# Shaping a minibinder against a bacterial iron-sulfur binding domain protein

Our target is a bacterial iron-sulfur binding domain protein, or possibly one domain of it.

Here is its sequence: MSTSKTLTFAFMDPPFESERTVTFFRLLDAALGRGASVRIFAYEGAVALAFARQSPHGNAVHGRDAAEEDHPLTREWIRALQEKAAAKELGFEWINCGLCVDERGVNDVIDGCGRGGPPDLWRYASDAFNTLTIGTR

And here is our starting minibinder, 69 residues long: NEFYLDFVDIFLQSSDEEFDLLATNGRVARKVARYARRKGLDVEFREAHPKGGFAFPGITFYRIILRKQ

Structure prediction before any mutation:
């Protein structure tokens, strides 16, 4: 078992609203590839990234189907990252801000993702080798 | 530590015009800023508090804003 560093990421962008989501997942992938364990605190719109049910009601009515999308579902990307971490014997922890989840009604998440609040982010940031927050404008 | 350079390289490969980072390690933050400047990015660097309304007592943040020219 390698002695790994742990990086904490805080992210707030919802799925598919900006290229920052792609950048965020690529940063997680790079961290795991470099042998770092990762801890994620997702808040605001980012609590939707881990939802098990990402096909909105009426999606076909709004003019996009899965064949026209040029990216995986974010839950699938998270699952792939979880698998990568496990294969490398690295930690992967994902916590959604519970208040943000409740506001959005989006509590059904994929396995391995949990619920927490700002004290958990504070704990993650205090224990990590480094903490990164990706801001939106 | 080469991981932090990956942050800059990933941003350079992305379609994002601006990348707004907070770090808790000033030495790391300065490395990122220096490398990004060497790669031709516009870089803003300062001590900061995190946005989003959370208070994190005992933690100093360093803000790094990268902009493509």
């Amino acid at each position: 078992m390698s002695t790994s560093k742990t990086l904490t990421f805080a992210f707030m962008d919802p799925p598919f609203e900006s290229e920052r989501t792609v950048t965020f997942f690529r940063l997680l992938d790079a961290a795991l590839g470099r042998g770092a364990s990762v801890r994620i605190f997702a808040y605001e719109g980012a609590v939707a990234l881990a939802f098990a049910r990402q096909s909105p009601h009426g999606n076909a009515v709004h003019g996009r189907d899965a064949a026209e999308e040029d990216h995986p579902l974010t839950r699938e990307w998270i699952r792939a990252l979880q698998e990568k971490a496990a294969a490398k014997e690295l930690g992967f922890e994902w916590i959604n801000c519970g208040l943000c989840v409740d506001e959005r009604g989006v509590n059904d998440v994929i396995d391995g993702c949990g619920r927490g609040g700002p004290p958990d982010l504070w704990r993650y940031a205090s224990d990590a080798f480094n903490t990164l927050t990706i801001g939106t404008r | 530590n080469e991981f932090y350079l990956d942050f800059v390289d990933i941003f350079l490969q992305s379609s994002d015009e601006e990348f707004d980072l907070l770090a808790t390690n000033g030495r790391v933050a300065r490395k990122v800023a220096r490398y990004a400047r060497r790669k031709g990015l516009d870089v803003e660097f300062r001590e900061a508090h995190p946005k989003g309304g959370f208070a994190f007592p005992g933690i100093t943040f360093y803000r790094i804003i990268l902009r493509k020219q």

Picture the site in three parts. In the middle, a target strand runs from Asn130 to Ile134. On one side lies a helix carrying Glu19, Thr23, Leu27 and Arg34, and on the other a hydrophobic patch around Leu121 and Trp122.

All the structures and outcomes we discuss are computed, with none measured at the bench. Each variant is made from, and compared with, the best design so far, which we call the template.

## 1. E2K and F19L

We begin with two substitutions. Binder Glu2 grazes target Arg34, while binder Phe19 rests against target Thr23, Leu27 and Ile134. The modelled interface holds steady, and we keep the starting template. Lys2 finds no lasting partner, and Leu19 only brushes Thr23 and Ile134. The contacts don't explain why this looser fit is tolerated.

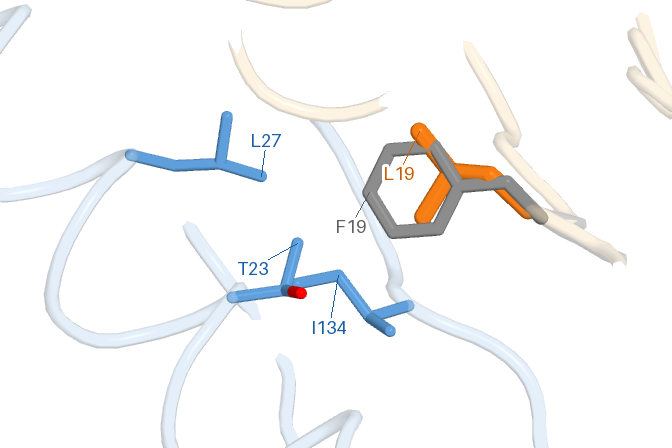
F19L beside target Thr23, Leu27 and Ile134, with the old side chain gray, the new one orange and target residues blue. Only one of the repeated predictions is pictured each time, with dashes for its possible hydrogen bonds; a bond that most other predictions lack is treated as absent in the text.

## 2. F56M

Binder Phe56, in a loop, leans on target Leu121 and Trp122. With methionine, the modelled interface is about the same, so the template stays. The new side chain cannot be placed reliably, though its hydrophobic character may suit the patch.

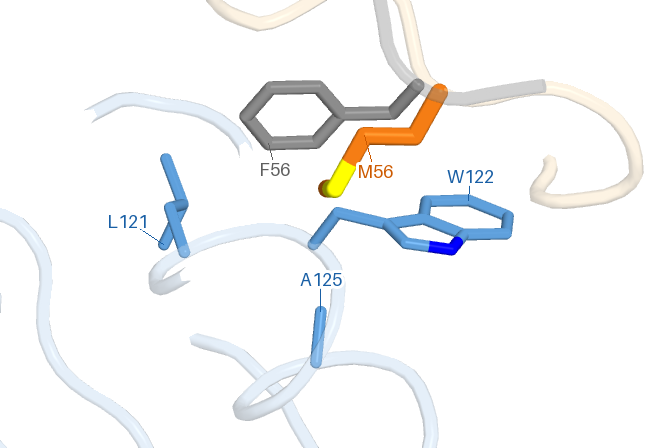
F56M near target Leu121, Trp122 and Ala125.

## 3. F54M

In the same binder loop, Phe54 meets target Tyr43 and Pro118. Methionine makes little difference to the modelled interface and is not kept. Met54 has no persistent target contact, suggesting that the ring contributes little in this template.

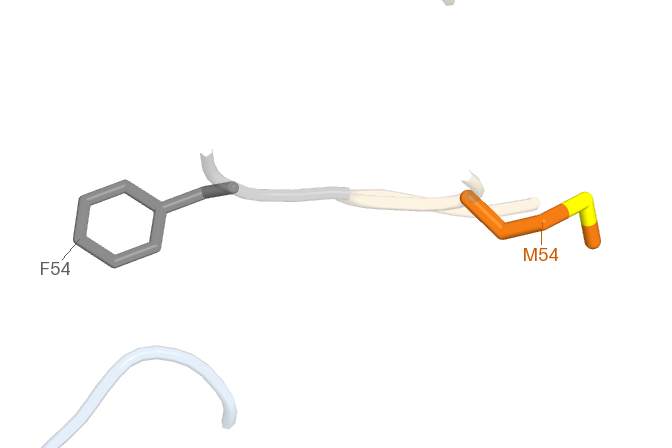
F54M, with the old binder overlaid on the new pose and no target residue near enough to draw.

## 4. F3I and Y4F

Now to the binder's first helix, where Phe3 touches target Leu7 and Arg34, and Tyr4 touches target Phe129 and Asn130. The modelled interface stays level, and neither substitution goes forward. Ile3 keeps the old partners and adds target Ala31, while Phe4 shifts to target Leu7 and Leu132. Perhaps one packing arrangement simply replaces another.

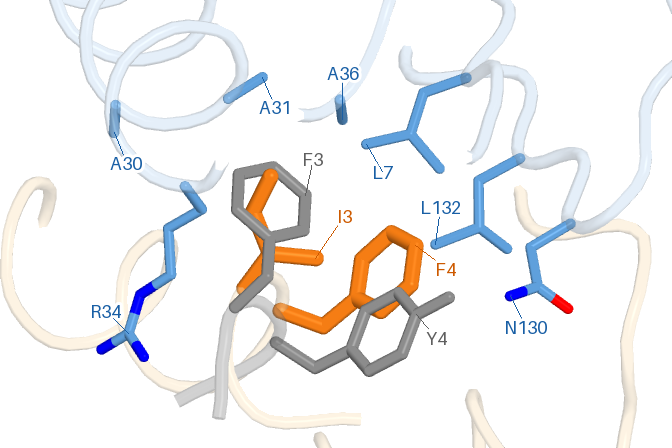
F3I and Y4F among target Leu7, Ala31, Arg34, Asn130 and Leu132.

## 5. I10Y

Farther along, binder Ile10 sits against target Arg26 and Leu27. Put tyrosine here and the modelled interface deteriorates, so isoleucine stays. Tyr10 has no well-defined placement; its ring may be too bulky for the space between the helices.

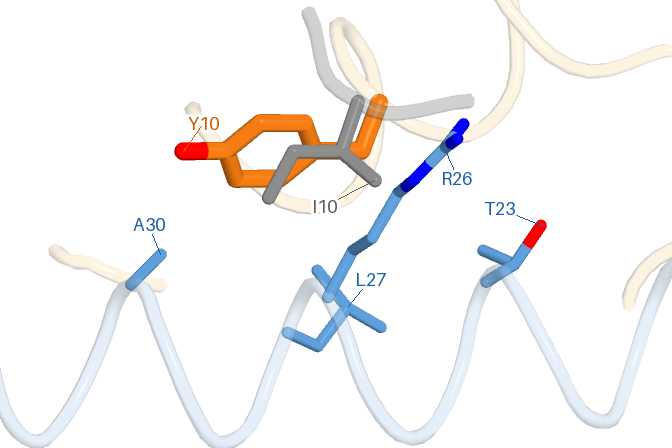
I10Y facing target Thr23, Arg26, Leu27 and Ala30.

## 6. F3I

This time binder Phe3, the neighbour of target Leu7 and Arg34, changes alone. We see no real shift in the modelled interface, and the template stands. Ile3 contacts target Ala31 and Arg34, so a smaller hydrophobic group seems sufficient. Elsewhere, target Glu19 gains a hydrogen bond from binder Ser15, but also the nearby negative charge of binder Asp16.

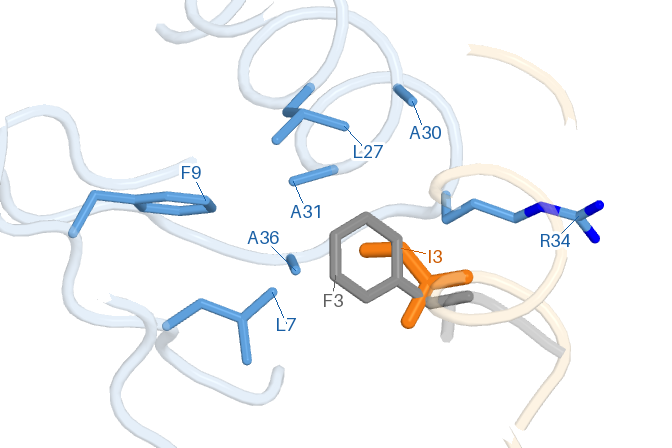
F3I amid target residues including Leu7, Ala31 and Arg34.

## 7. L22Y

On the binder's first strand, Leu22 lies against target Thr133, their backbones hydrogen bonded. The modelled interface improves, and L22Y enters the template. Tyr22 keeps the same contacts; its flat ring plausibly covers the strand better. Binder Asp20 also settles against target Gly135, while binder Ser15 bonds to target Glu19 and binder Asp16 approaches that same acid.

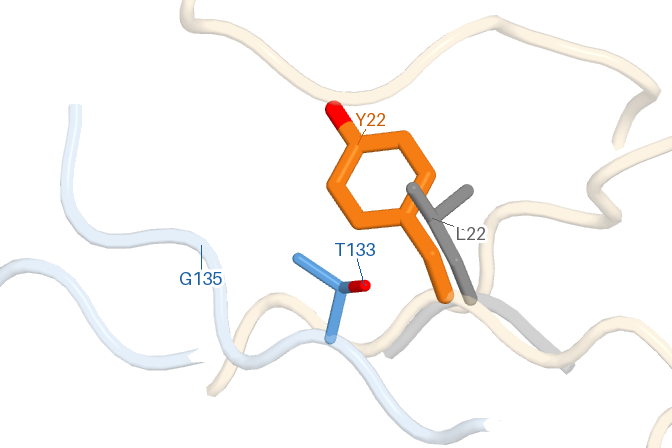
L22Y alongside target Thr133 and Gly135.

## 8. I10Q

Back to binder Ile10 and its contacts with target Arg26 and Leu27. With glutamine the modelled interface deteriorates sharply, and we retain isoleucine. Where Gln10 sits is uncertain. Taken with the tyrosine result, this suggests a need for a compact, nonpolar side chain.

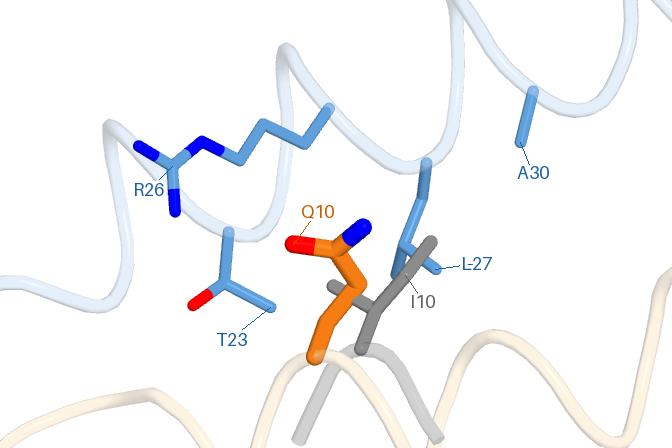
I10Q opposite target Thr23, Arg26, Leu27 and Ala30.

## 9. D20N

Binder Asp20 touches target Gly135 and shares a backbone hydrogen bond with it. Removing the charge leaves the modelled interface much as it was, so Asp20 remains. Asn20 preserves both interactions, although binder Asp16 loses its hydrogen bond to target Thr23. The charge at position 20 appears dispensable.

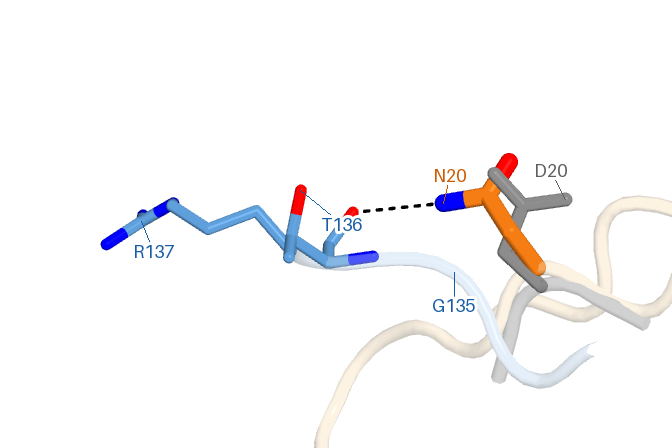
D20N beside target Gly135, Thr136 and Arg137.

## 10. D16Q

Binder Asp16, in a loop, contacts target Glu19 and Arg20, hydrogen bonding to the Arg20 backbone and to target Thr23. Glutamine improves the modelled interface and is carried forward.

Gln16 gives up the backbone bond but keeps the packing and the bond to Thr23. The likely benefit is that a negative charge no longer sits beside Glu19. Farther away, binder Asn25 and Val28 engage target Phe129, and binder Phe56 loses contact with target Trp122.

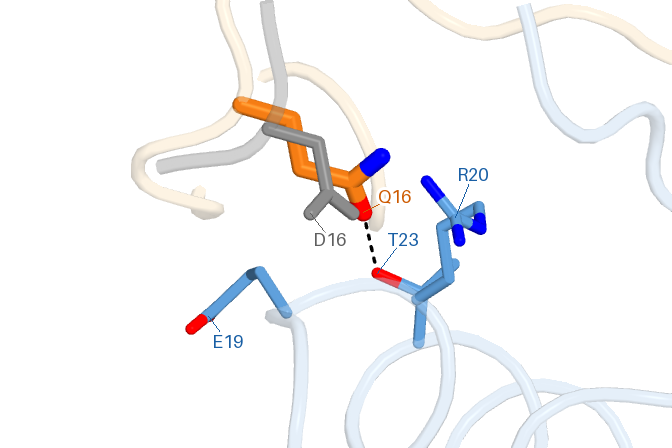
D16Q with target Glu19, Arg20 and Thr23.

## 11. A23M

Ala23, on the binder's strand, scarcely reaches target Asn130, Thr131 and Leu132. The modelled interface improves with methionine, giving us a new template. Met23 nestles against Asn130 and Leu132, probably filling space that a methyl group leaves empty. Binder Phe3 meanwhile trades target Leu27 for Arg34.

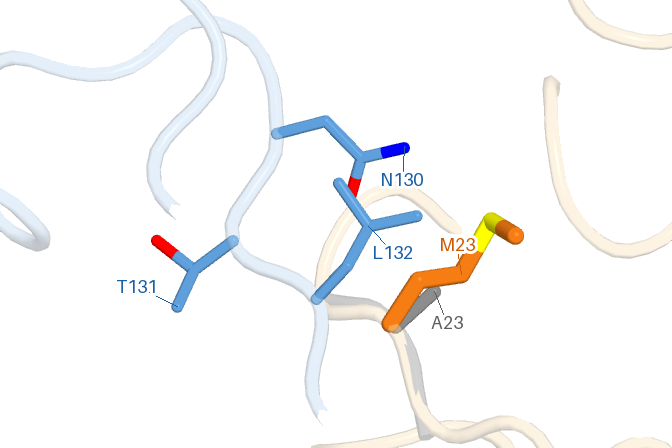
A23M along target Asn130, Thr131 and Leu132.

## 12. G53I

Binder Gly53 makes only glancing contact with target Tyr43. With isoleucine in this loop, the modelled interface is essentially unchanged, and glycine stays. Yet Ile53 reaches target Phe41, Tyr43, Pro118 and Leu121, and its backbone hydrogen bonds to target Trp122. These added contacts don't explain the result; rearranging the loop may offset them.

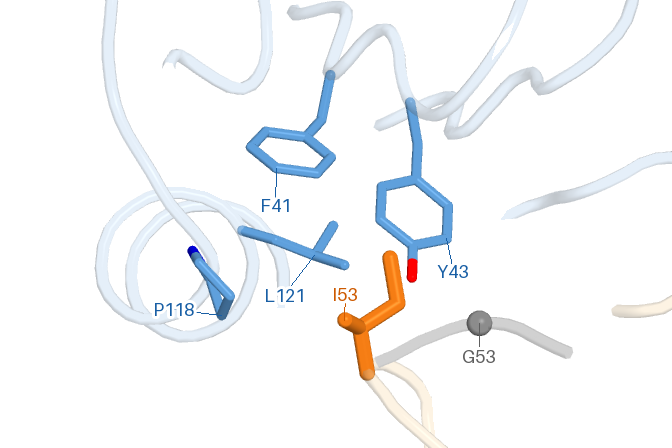
G53I near target Phe41, Tyr43, Pro118 and Leu121, with the old binder overlaid on the new pose.

## 13. Y22L

Binder Tyr22 now spans target Thr133 and Gly135. When we restore leucine, the modelled interface deteriorates greatly, so tyrosine keeps its place. Leu22 holds the backbone bond and packing at Thr133 but misses Gly135, and binder Pro50 leaves Thr133 as loop contacts shift. That supports the idea that a broad ring helps here.

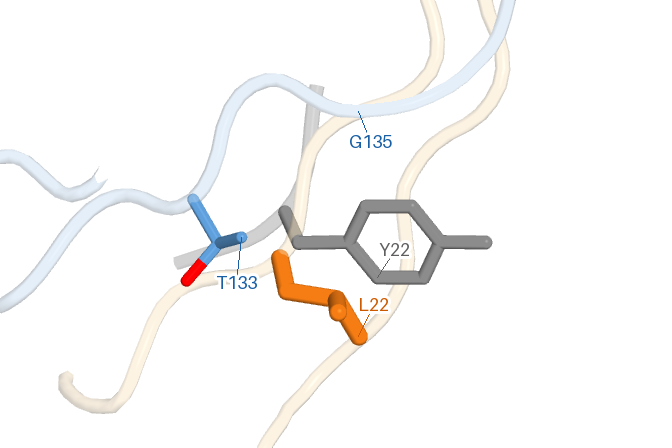
Y22L next to target Thr133 and Gly135.

## 14. M23L

Binder Met23 lies against target Asn130 and Leu132. The modelled interface deteriorates markedly with leucine, and the template is unchanged. Leu23 has the same partners, but binder Tyr22 leaves target Gly135, and binder Asn25 loses its bond to the backbone of target Phe129. A branched side chain may unsettle neighbours that flexible methionine accommodates.

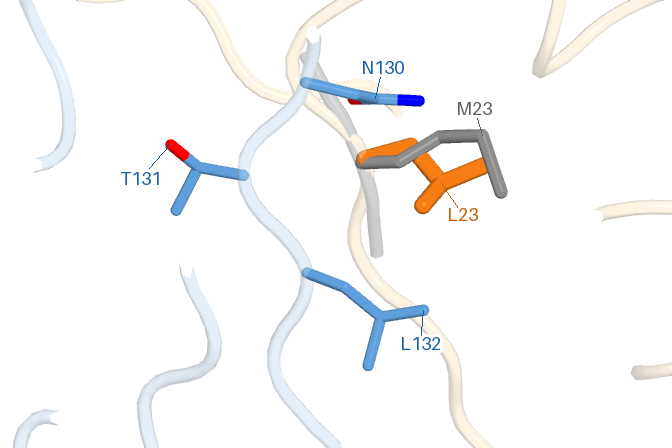
M23L beside target Asn130, Thr131 and Leu132.

## 15. D20H

We return to binder Asp20, paired through its backbone with target Gly135. Here the modelled interface deteriorates steeply, and we keep aspartate. His20 maintains the Gly135 contacts, while binder Gln16 loses touch with target Arg20. Since asparagine is tolerated, histidine's bulk or shape is a likelier cause than the missing charge.

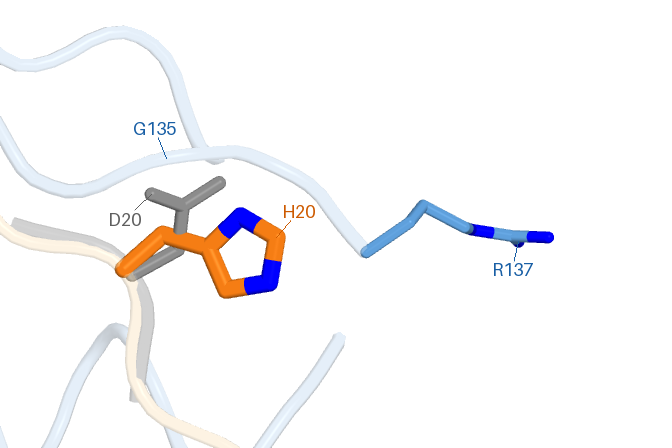
D20H near target Gly135 and Arg137.

## 16. L21F and F56M

Binder Leu21 skims target Leu132, Thr133 and Ile134, while binder Phe56 covers target Leu121, Trp122 and Ala125. The modelled interface improves, and both substitutions join the template.

Phe21 has only faint target contact, and Met56 keeps Leu121 and Trp122. Binder Pro57 gains packing and a backbone hydrogen bond with Trp122, and binder Phe19 meets target Leu27, though packing against target Gly135 is lost. The benefit may therefore be indirect. F56M alone is neutral on an earlier template, but we cannot assign credit within this pair.

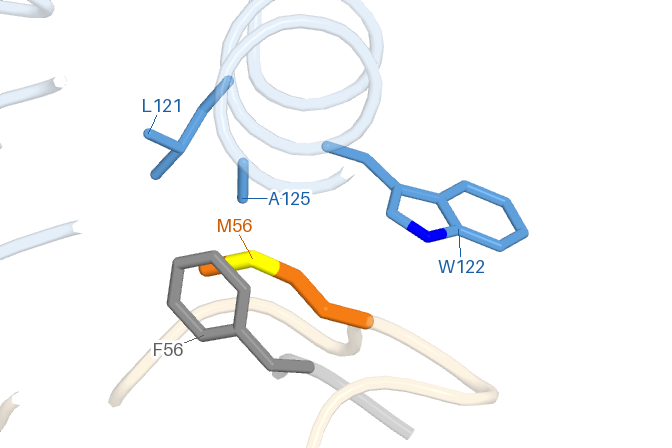
F56M against target Leu121, Trp122 and Ala125.

## 17. F7I

From the binder's first helix, Phe7 bridges target Leu27 and Leu132. With isoleucine the modelled interface improves, so we adopt it. Ile7 touches the same leucines, leaving no obvious explanation in the contacts. A smaller side chain may fit between them more comfortably.

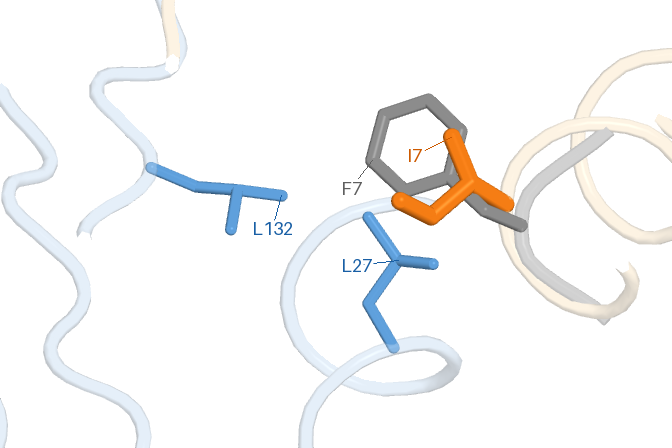
F7I with target Leu27 and Leu132.

## 18. Y22W

Binder Tyr22 rests on target Thr133 and bonds to its backbone. Tryptophan leaves the modelled interface comparable, and tyrosine stays. Trp22 makes the same contacts, consistent with an aromatic face mattering more than tyrosine's hydroxyl.

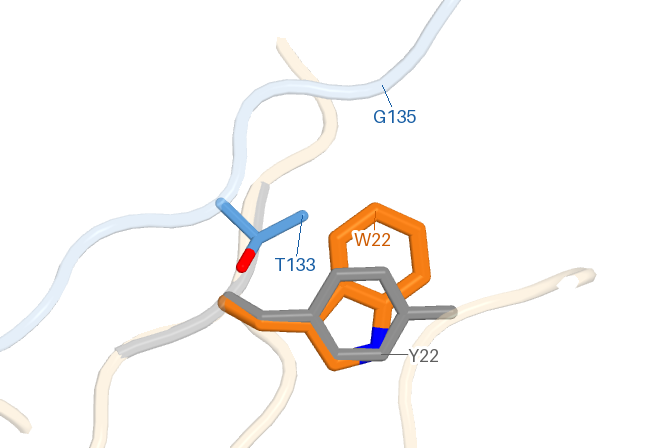
Y22W alongside target Thr133 and Gly135.

## What this target wants

The best design is variant 17, carrying F7I, D16Q, L21F, L22Y, A23M and F56M. Its modelled interface improves greatly on the start and is predicted with confidence.

Here is its sequence: NEFYLDIVDIFLQSSQEEFDFYMTNGRVARKVARYARRKGLDVEFREAHPKGGFAMPGITFYRIILRKQ

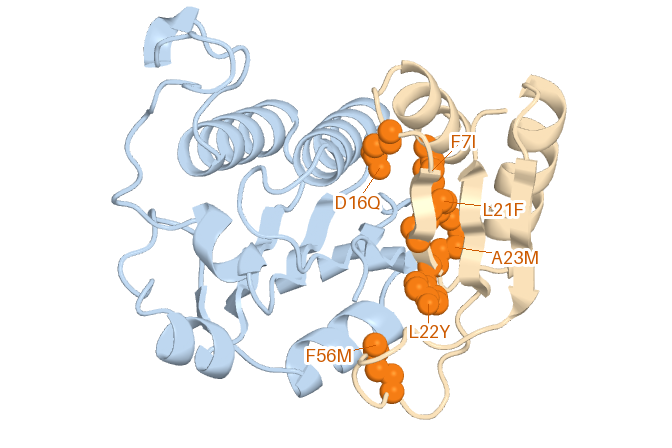
The final complex, with the target pale blue, the binder pale orange and side chains that differ from the start as orange spheres.

So what do the predictions favor? At the centre, they favor a binder strand and adjoining loop that pair with the backbone of target Thr131 and Thr133. That means an aromatic ring at binder position 22 and methionine at 23, with Thr24 and Asn25 supplying hydrogen bonds, and a small polar residue at 20.

Against the target helix, they favor compact hydrophobic isoleucines at binder positions 7 and 10, and neutral glutamine at 16, beside target Glu19. Binder residues 54, 56, 57 and 59 cover the patch around target Trp122 with hydrophobic side chains, and that loop seems more forgiving.

The predictions argue against tyrosine or glutamine at binder position 10, aspartate at 16, histidine at 20, and leucine at either 22 or 23.